The target is a DinB family protein.

Target sequence: MLSTIEGLVRHKAWANTRLLHAIQQHPAAAEDVELRKMLHHILVSNRFWLLTILGRNFVREDEMQIPSDLATIIERFNEIEHLESEWLSKAELSDLDCTLETRSSRLGIDVSVQQAILQICMHTQGHRAQCATRLRALGGTPPGTDYVLWIKEPRS

Starting binder sequence: SIAEEAIAAIRAYLEEKSDFTDEELDEIRELLEEATEIMEELRAAANSGNADESISLMFDLMELMSKLDKKAEKQGASGGFFEAFLMLV

Predicted complex (target, then binder):
Amino acid sequence: MLSTIEGLVRHKAWANTRLLHAIQQHPAAAEDVELRKMLHHILVSNRFWLLTILGRNFVREDEMQIPSDLATIIERFNEIEHLESEWLSKAELSDLDCTLETRSSRLGIDVSVQQAILQICMHTQGHRAQCATRLRALGGTPPGTDYVLWIKEPRS
Amino acid sequence: SIAEEAIAAIRAYLEEKSDFTDEELDEIRELLEEATEIMEELRAAANSGNADESISLMFDLMELMSKLDKKAEKQGASGGFFEAFLMLV
Repeated sequence: MLSTIEGLVRHKAWANTRLLHAIQQHPAAAEDVELRKMLHHILVSNRFWLLTILGRNFVREDEMQIPSDLATIIERFNEIEHLESEWLSKAELSDLDCTLETRSSRLGIDVSVQQAILQICMHTQGHRAQCATRLRALGGTPPGTDYVLWIKEPRS
Repeated sequence: SIAEEAIAAIRAYLEEKSDFTDEELDEIRELLEEATEIMEELRAAANSGNADESISLMFDLMELMSKLDKKAEKQGASGGFFEAFLMLV
């Protein structure tokens, strides 16, 4: 299970990087406010679960501030991926079963660490597809991001 | 629906906080009515594949949840509504 979770998180990071690069290469997309809003939503949703797993504060007022440019979005994705990589390097199989308590638990949403990571990956996948669709509508070329493509990519 | 249950839970929680004035409670009820309407519109936009409308409605909903959190926090209550609906969109 731990190796499967690691693969999902690393695929997510790889897929996000490919999408962001494709957006960077297409100026209309790089400046597109709607794309930036959607990418920001991916960030905030990922950060909510990640910070909860790490036992760190999620500050709503800060998280609601949408960055004014793509460079800042990319920096924040890099930060998430660094924190996730650090967590993975220390994670043990028993950590996956720990129940997370959140401010929203009163609404009946209690999940394990494993479930939160699955939520991050599946939620990001859905919105990443929406971003790819908008990139194409703006005249860009969405990258291939299927999990099997990541598995077959040469390692260097 | 899960969205209707979440709205009802928020309403019950906020109304249980007796420190709100009648005016504040009316504002909270209006915000919750608006959130219910946005959830319906978001579901319809998602079903029709209208990505631009879905994105706009999603941010409108998150802004409403932040307003509700602020009202709860002013009365010393714990919010968490923004985070809860972040999972739904």

All structures and binding effects described here come from computation, not measurement.

Trial 1 makes the swaps Y13Q and A84N in the starting binder. The predicted effect is strongly negative, with no reliable placement on the target. Y13, in helix 1, originally rests against target R106, while A84, in helix 4, grazes target S104, L107 and I109. Losing the aromatic ring may cost packing, or the larger, polar asparagine may fit poorly beside hydrophobic side chains.

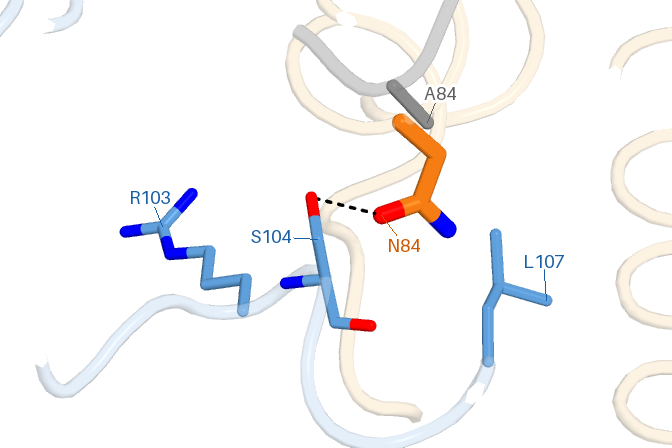
Binder swap A84N near target R103, S104 and L107, with the old side chain in gray, the new one in orange and target residues in blue. In every panel, a dashed line is a polar contact in that particular model; only those that persist from model to model count as bonds in the text.

Trial 2 combines M58F, G80S, E83L and V89Y, for a large predicted loss. The binder's position becomes uncertain. Beforehand, M58 lies against target H41, G80 skirts the target's R103 loop, E83 forms a salt bridge with R103, and the backbone of V89 hydrogen-bonds to target H41 and H127. Crowding near the histidines is one possible cause, but no swap can be singled out.

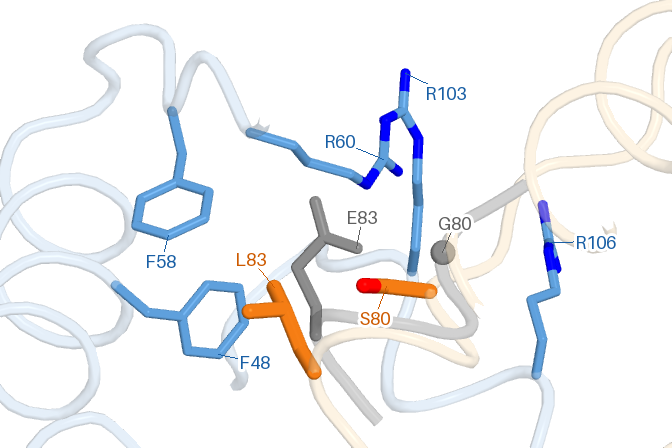
Binder swaps E83L and G80S, with target F48, F58, R60, R103 and R106.

With D69A, E73K, M87S and V89P in trial 3, the modelled interface deteriorates sharply, and no dependable arrangement emerges. D69 and E73, in helix 3, both form salt bridges with target R60; alanine removes one charge and lysine reverses the other. Serine gives up the nonpolar reach of M87 toward target F48, W49 and I109, and proline constrains the terminal backbone. The starting binder remains the working design.

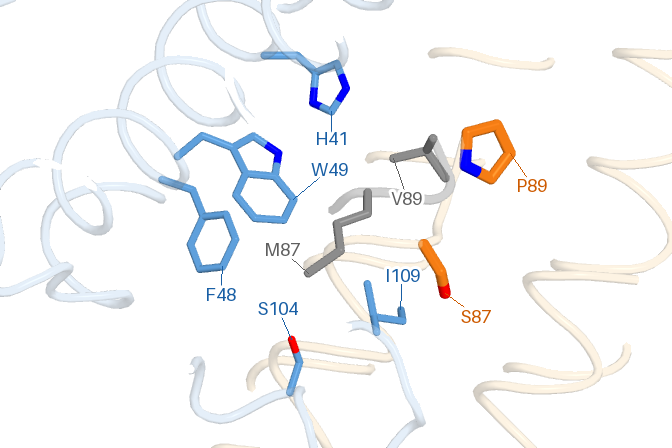
Binder swaps M87S and V89P, overlaid on the earlier pose, with target H41, F48, W49, S104 and I109.

Trial 4, F82Q with L86Y, comes out far behind in the prediction. In the working design these helix 4 residues cover a largely hydrophobic patch: F82 meets target F58, R60 and M64, and L86 meets target V44, S45 and F48. The variant cannot be placed with confidence, perhaps because glutamine is too polar or tyrosine too bulky.

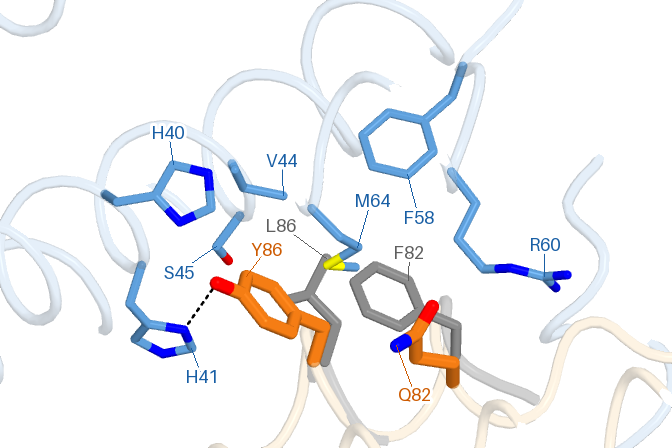
Binder swaps L86Y and F82Q, with target H40, H41, V44, S45, F58, R60 and M64.

Trial 5 makes the single swap G79V, and the predicted effect is positive. In the loop before helix 4, glycine's backbone hydrogen bond to target R106 gives way to a valine that only brushes R103 and R106. Elsewhere, binder I10 gains contact with target L107 and binder F82 with target V44, while S78 switches its hydrogen bond from R106 to R103. Binder S66 and E73 lose polar links to target R60 and R103, respectively. Valine restricts the backbone more than glycine does, so it may help by reseating the loop. G79V enters the working design.

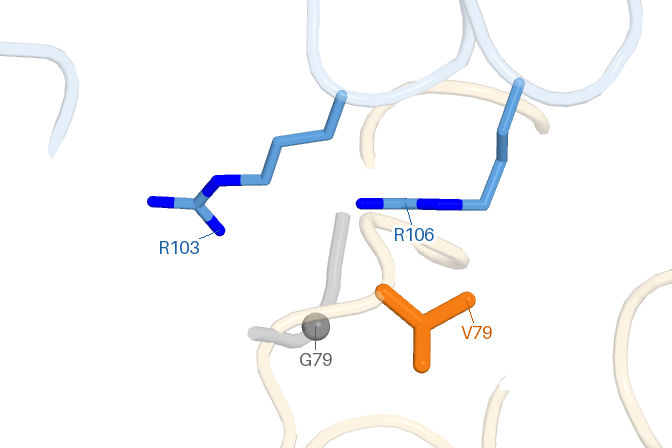
Binder swap G79V, with target R103 and R106.

Trial 6 brings L14F, R43E, D52V and K70T, and a predicted gain. V52 trades aspartate's salt bridge with target R134 for packing against E34 and R134, a reminder that charged side chains also have nonpolar stems. K70 hardly reaches target R60, which shares its charge, whereas neutral T70 hydrogen-bonds to it. Positions 14 and 43 make no lasting target contact before or after. Binder A51, I55 and F59 add packing on target Q130, K37 and H40, respectively, though the new I10 and F82 contacts lapse. All four swaps are kept, their separate contributions unknown.

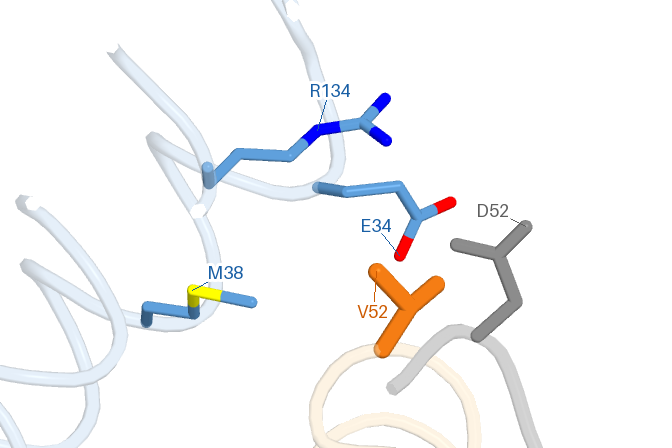
Binder swap D52V, with target E34, M38 and R134.

For V79P and E83K in trial 7, the predicted loss is large, and the model settles on no clear pose. In the working design the backbone of V79 now hydrogen-bonds to target S104, and proline could distort that geometry. E83 lies against target F48 and F58 and pairs with R103, so lysine would put like charges together.

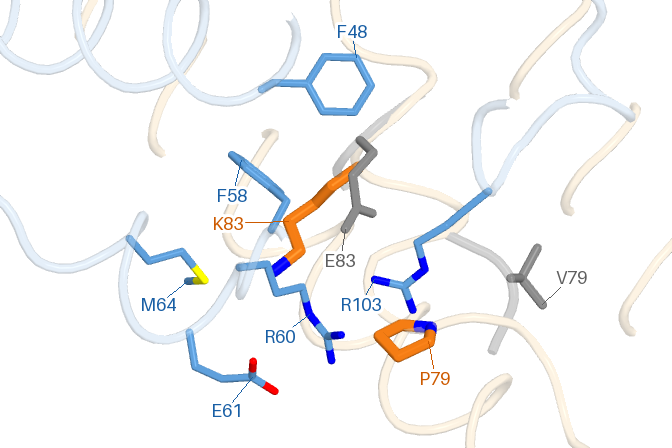
Binder swaps E83K and V79P, overlaid on the earlier pose, with target F48, F58, R60, E61, M64 and R103.

Trial 8 pairs F82Y with E83N, and the modelled interface improves. Tyrosine keeps the ring's packing on target F58, R60 and M64. Asparagine stays against target F48 and F58 but gives up R103, while binder M87 gains contact with target G108. The R103 salt bridge is thus dispensable here. A small neutral residue may suit the aromatic surroundings, although the benefit could equally come from tyrosine. Both swaps join the working design.

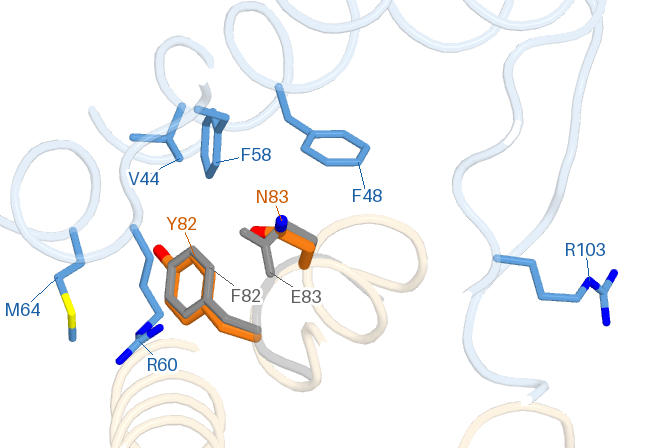
Binder swaps F82Y and E83N, with target V44, F48, F58, R60, M64 and R103.

In trial 9, A6L, F59Y, S66K and E73A come out behind in the prediction. Y59 retains packing on target K37 and I66 and adds hydrogen bonds to the H40 side chain and the backbones of K37 and H41. Position 6 still only skims target L107. Around target R60, however, K66 replaces a hydrogen bond with packing between like charges, A73 loses the salt bridge, and binder D69 and T70 each lose an interaction. These losses plausibly outweigh the new bonds, so the working design stands.

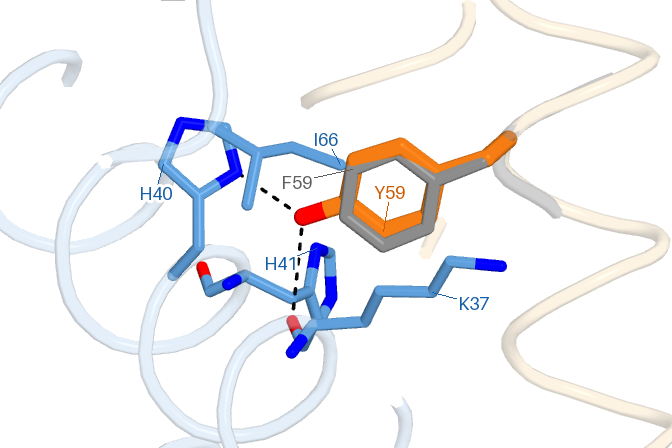
Binder swap F59Y, with target K37, H40, H41 and I66.

Trial 10 introduces M58R and F59N, with a negative predicted effect. Firm packing of M58 on target H41, and of F59 on target K37 and I66, dwindles to glancing contact. Binder V89 also loses its packing on H41 and its backbone hydrogen bonds to target H123 and H127. This stretch of helix 3 appears to need nonpolar bulk, and a new salt bridge from binder E16 to target R106 does not compensate.

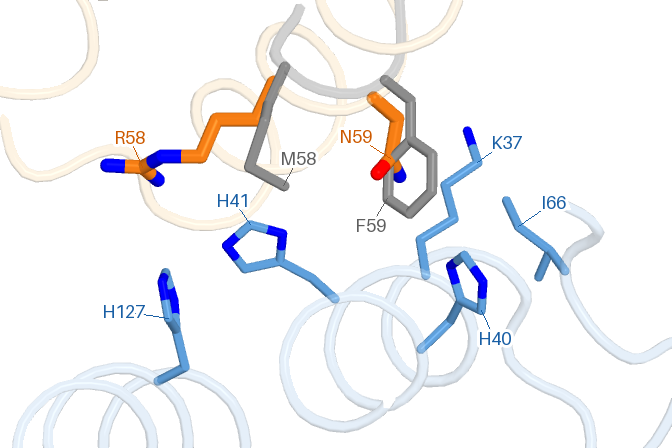
Binder swaps F59N and M58R, with target K37, H40, H41, I66 and H127.

The modelled interface deteriorates severely in trial 11, which combines E73K, V79A, N83H and L86E. No trustworthy complex results. Glutamate would put a charge where L86 nestles against target V44, F48 and F58, and K73 would again oppose target R60. The swaps at 79 and 83 may also disturb the loop and the neighbouring aromatic contacts.

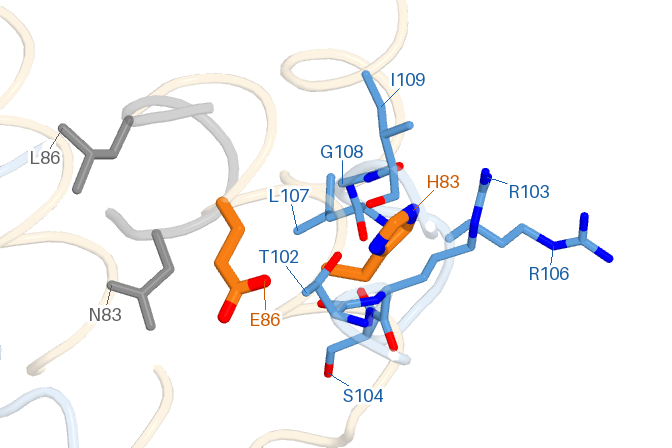
Binder swaps L86E and N83H, overlaid on the earlier pose, with target T102, R103, S104 and R106 through I109.

Trial 12, M58R with V89L, gives a predicted loss. R58 exchanges methionine's packing on target H41 for a hydrogen bond to target H127. L89 keeps the backbone bond to H41 but loses valine's packing there and its bonds to target H123 and H127. The terminal bonds weaken in trial 10 too, where valine is unchanged, so arginine may be displacing the chain end.

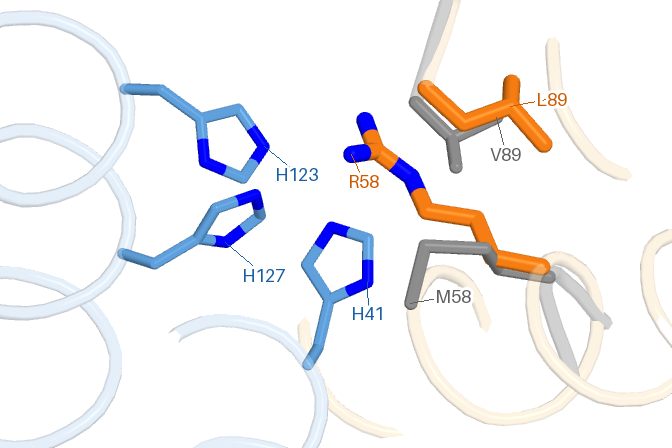
Binder swaps V89L and M58R, with target H41, H123 and H127.

V52S and S66D, in trial 13, have a negative predicted effect. S52 hydrogen-bonds to target E34 in place of valine's packing on E34 and R134, and nearby I55 loses contact with target K37. D66 turns serine's hydrogen bond with target R60 into a salt bridge and still touches target M64. The lost packing may be decisive, or R60 may have little use for another acid beside binder D69 and E73.

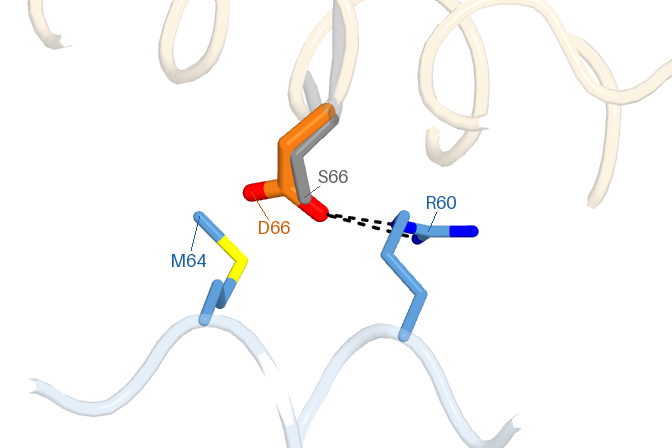
Binder swap S66D, with target R60 and M64.

Trial 14 makes F59I, E73K, L86A and L88I, and falls far behind in the prediction, leaving the binding geometry unresolved. Isoleucine offers target K37 and I66 less surface than F59 does, alanine would leave a gap at target V44, F48 and F58, and lysine again removes a partner of target R60. L88 has no consistent target contact to lose. Every E73K variant shows a large predicted loss, but each carries other suspect swaps.

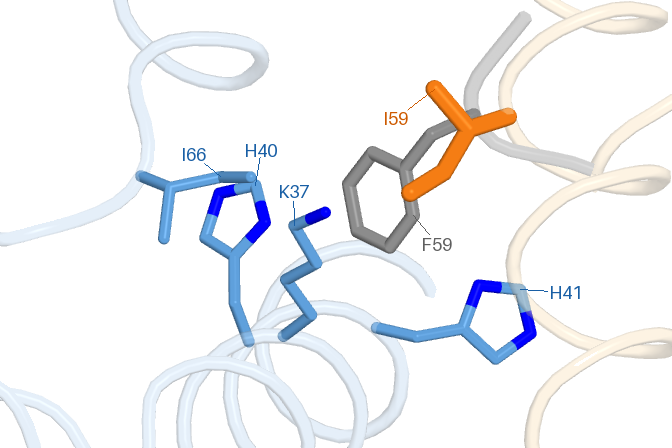
Binder swap F59I, with target K37, H40, H41 and I66.

Trial 15 combines I55T, M58R, S66D and N83E, and the modelled interface deteriorates. T55 still meets target K37 and M38, R58 rests on target H41, and D66 and E83 add salt bridges with target R60 and R103. Meanwhile, binder T70 and V79 lose hydrogen bonds to target R60 and S104, and binder F81 leaves target L107. The swapped residues' own contacts do not explain the result; these indirect losses may.

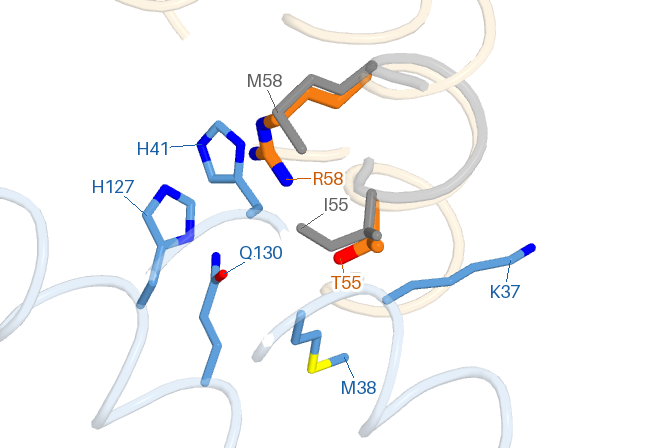
Binder swaps I55T and M58R, with target K37, M38, H41, H127 and Q130.

The best design overall is the one from trial 8, carrying L14F, R43E, D52V, K70T, G79V, F82Y and E83N. It comes out far ahead of the start in the prediction, and its interface is modelled with confidence.

Final binder sequence: SIAEEAIAAIRAYFEEKSDFTDEELDEIRELLEEATEIMEELEAAANSGNAVESISLMFDLMELMSKLDTKAEKQGASVGFYNAFLMLV

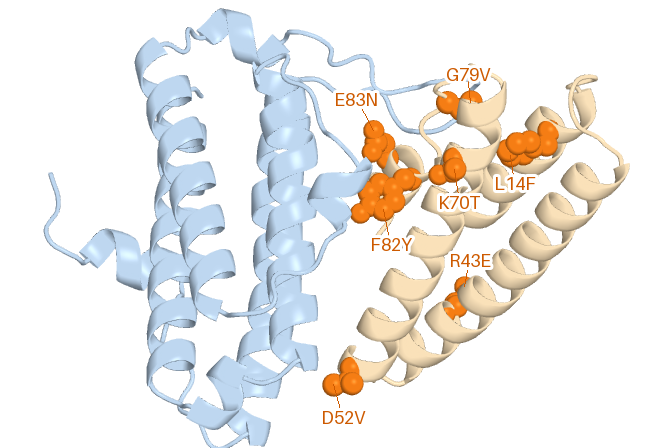
The whole final complex, with the target in pale blue, the binder in pale orange and side chains that differ from the start as orange spheres.

Against this target, the predictions favor a binder whose helix 4 covers the hydrophobic patch at target V44, F48, W49, F58 and M64, using an aromatic residue at 82, leucine at 86 and methionine at 87, with neutral asparagine at 83. On helix 3, they favor nonpolar V52, I55, M58 and F59 along target E34, K37, M38, H41 and R134. Target R60 is best served by acidic D69 and E73 together with small hydroxyl side chains at 66 and 70. Valine is favored at 79, the only swap with a predicted gain demonstrated on its own, and at 89, where the backbone reaches target H41, H123 and H127.

The predictions discourage positive charges facing target R60 or R103, arginine at binder position 58, proline at 79 or 89, and shrinking, enlarging or charging L86, though all these warnings rest on combined swaps. Extra hydrogen bonds and salt bridges bring no predicted gain in these trials when they come at the expense of the surrounding contacts.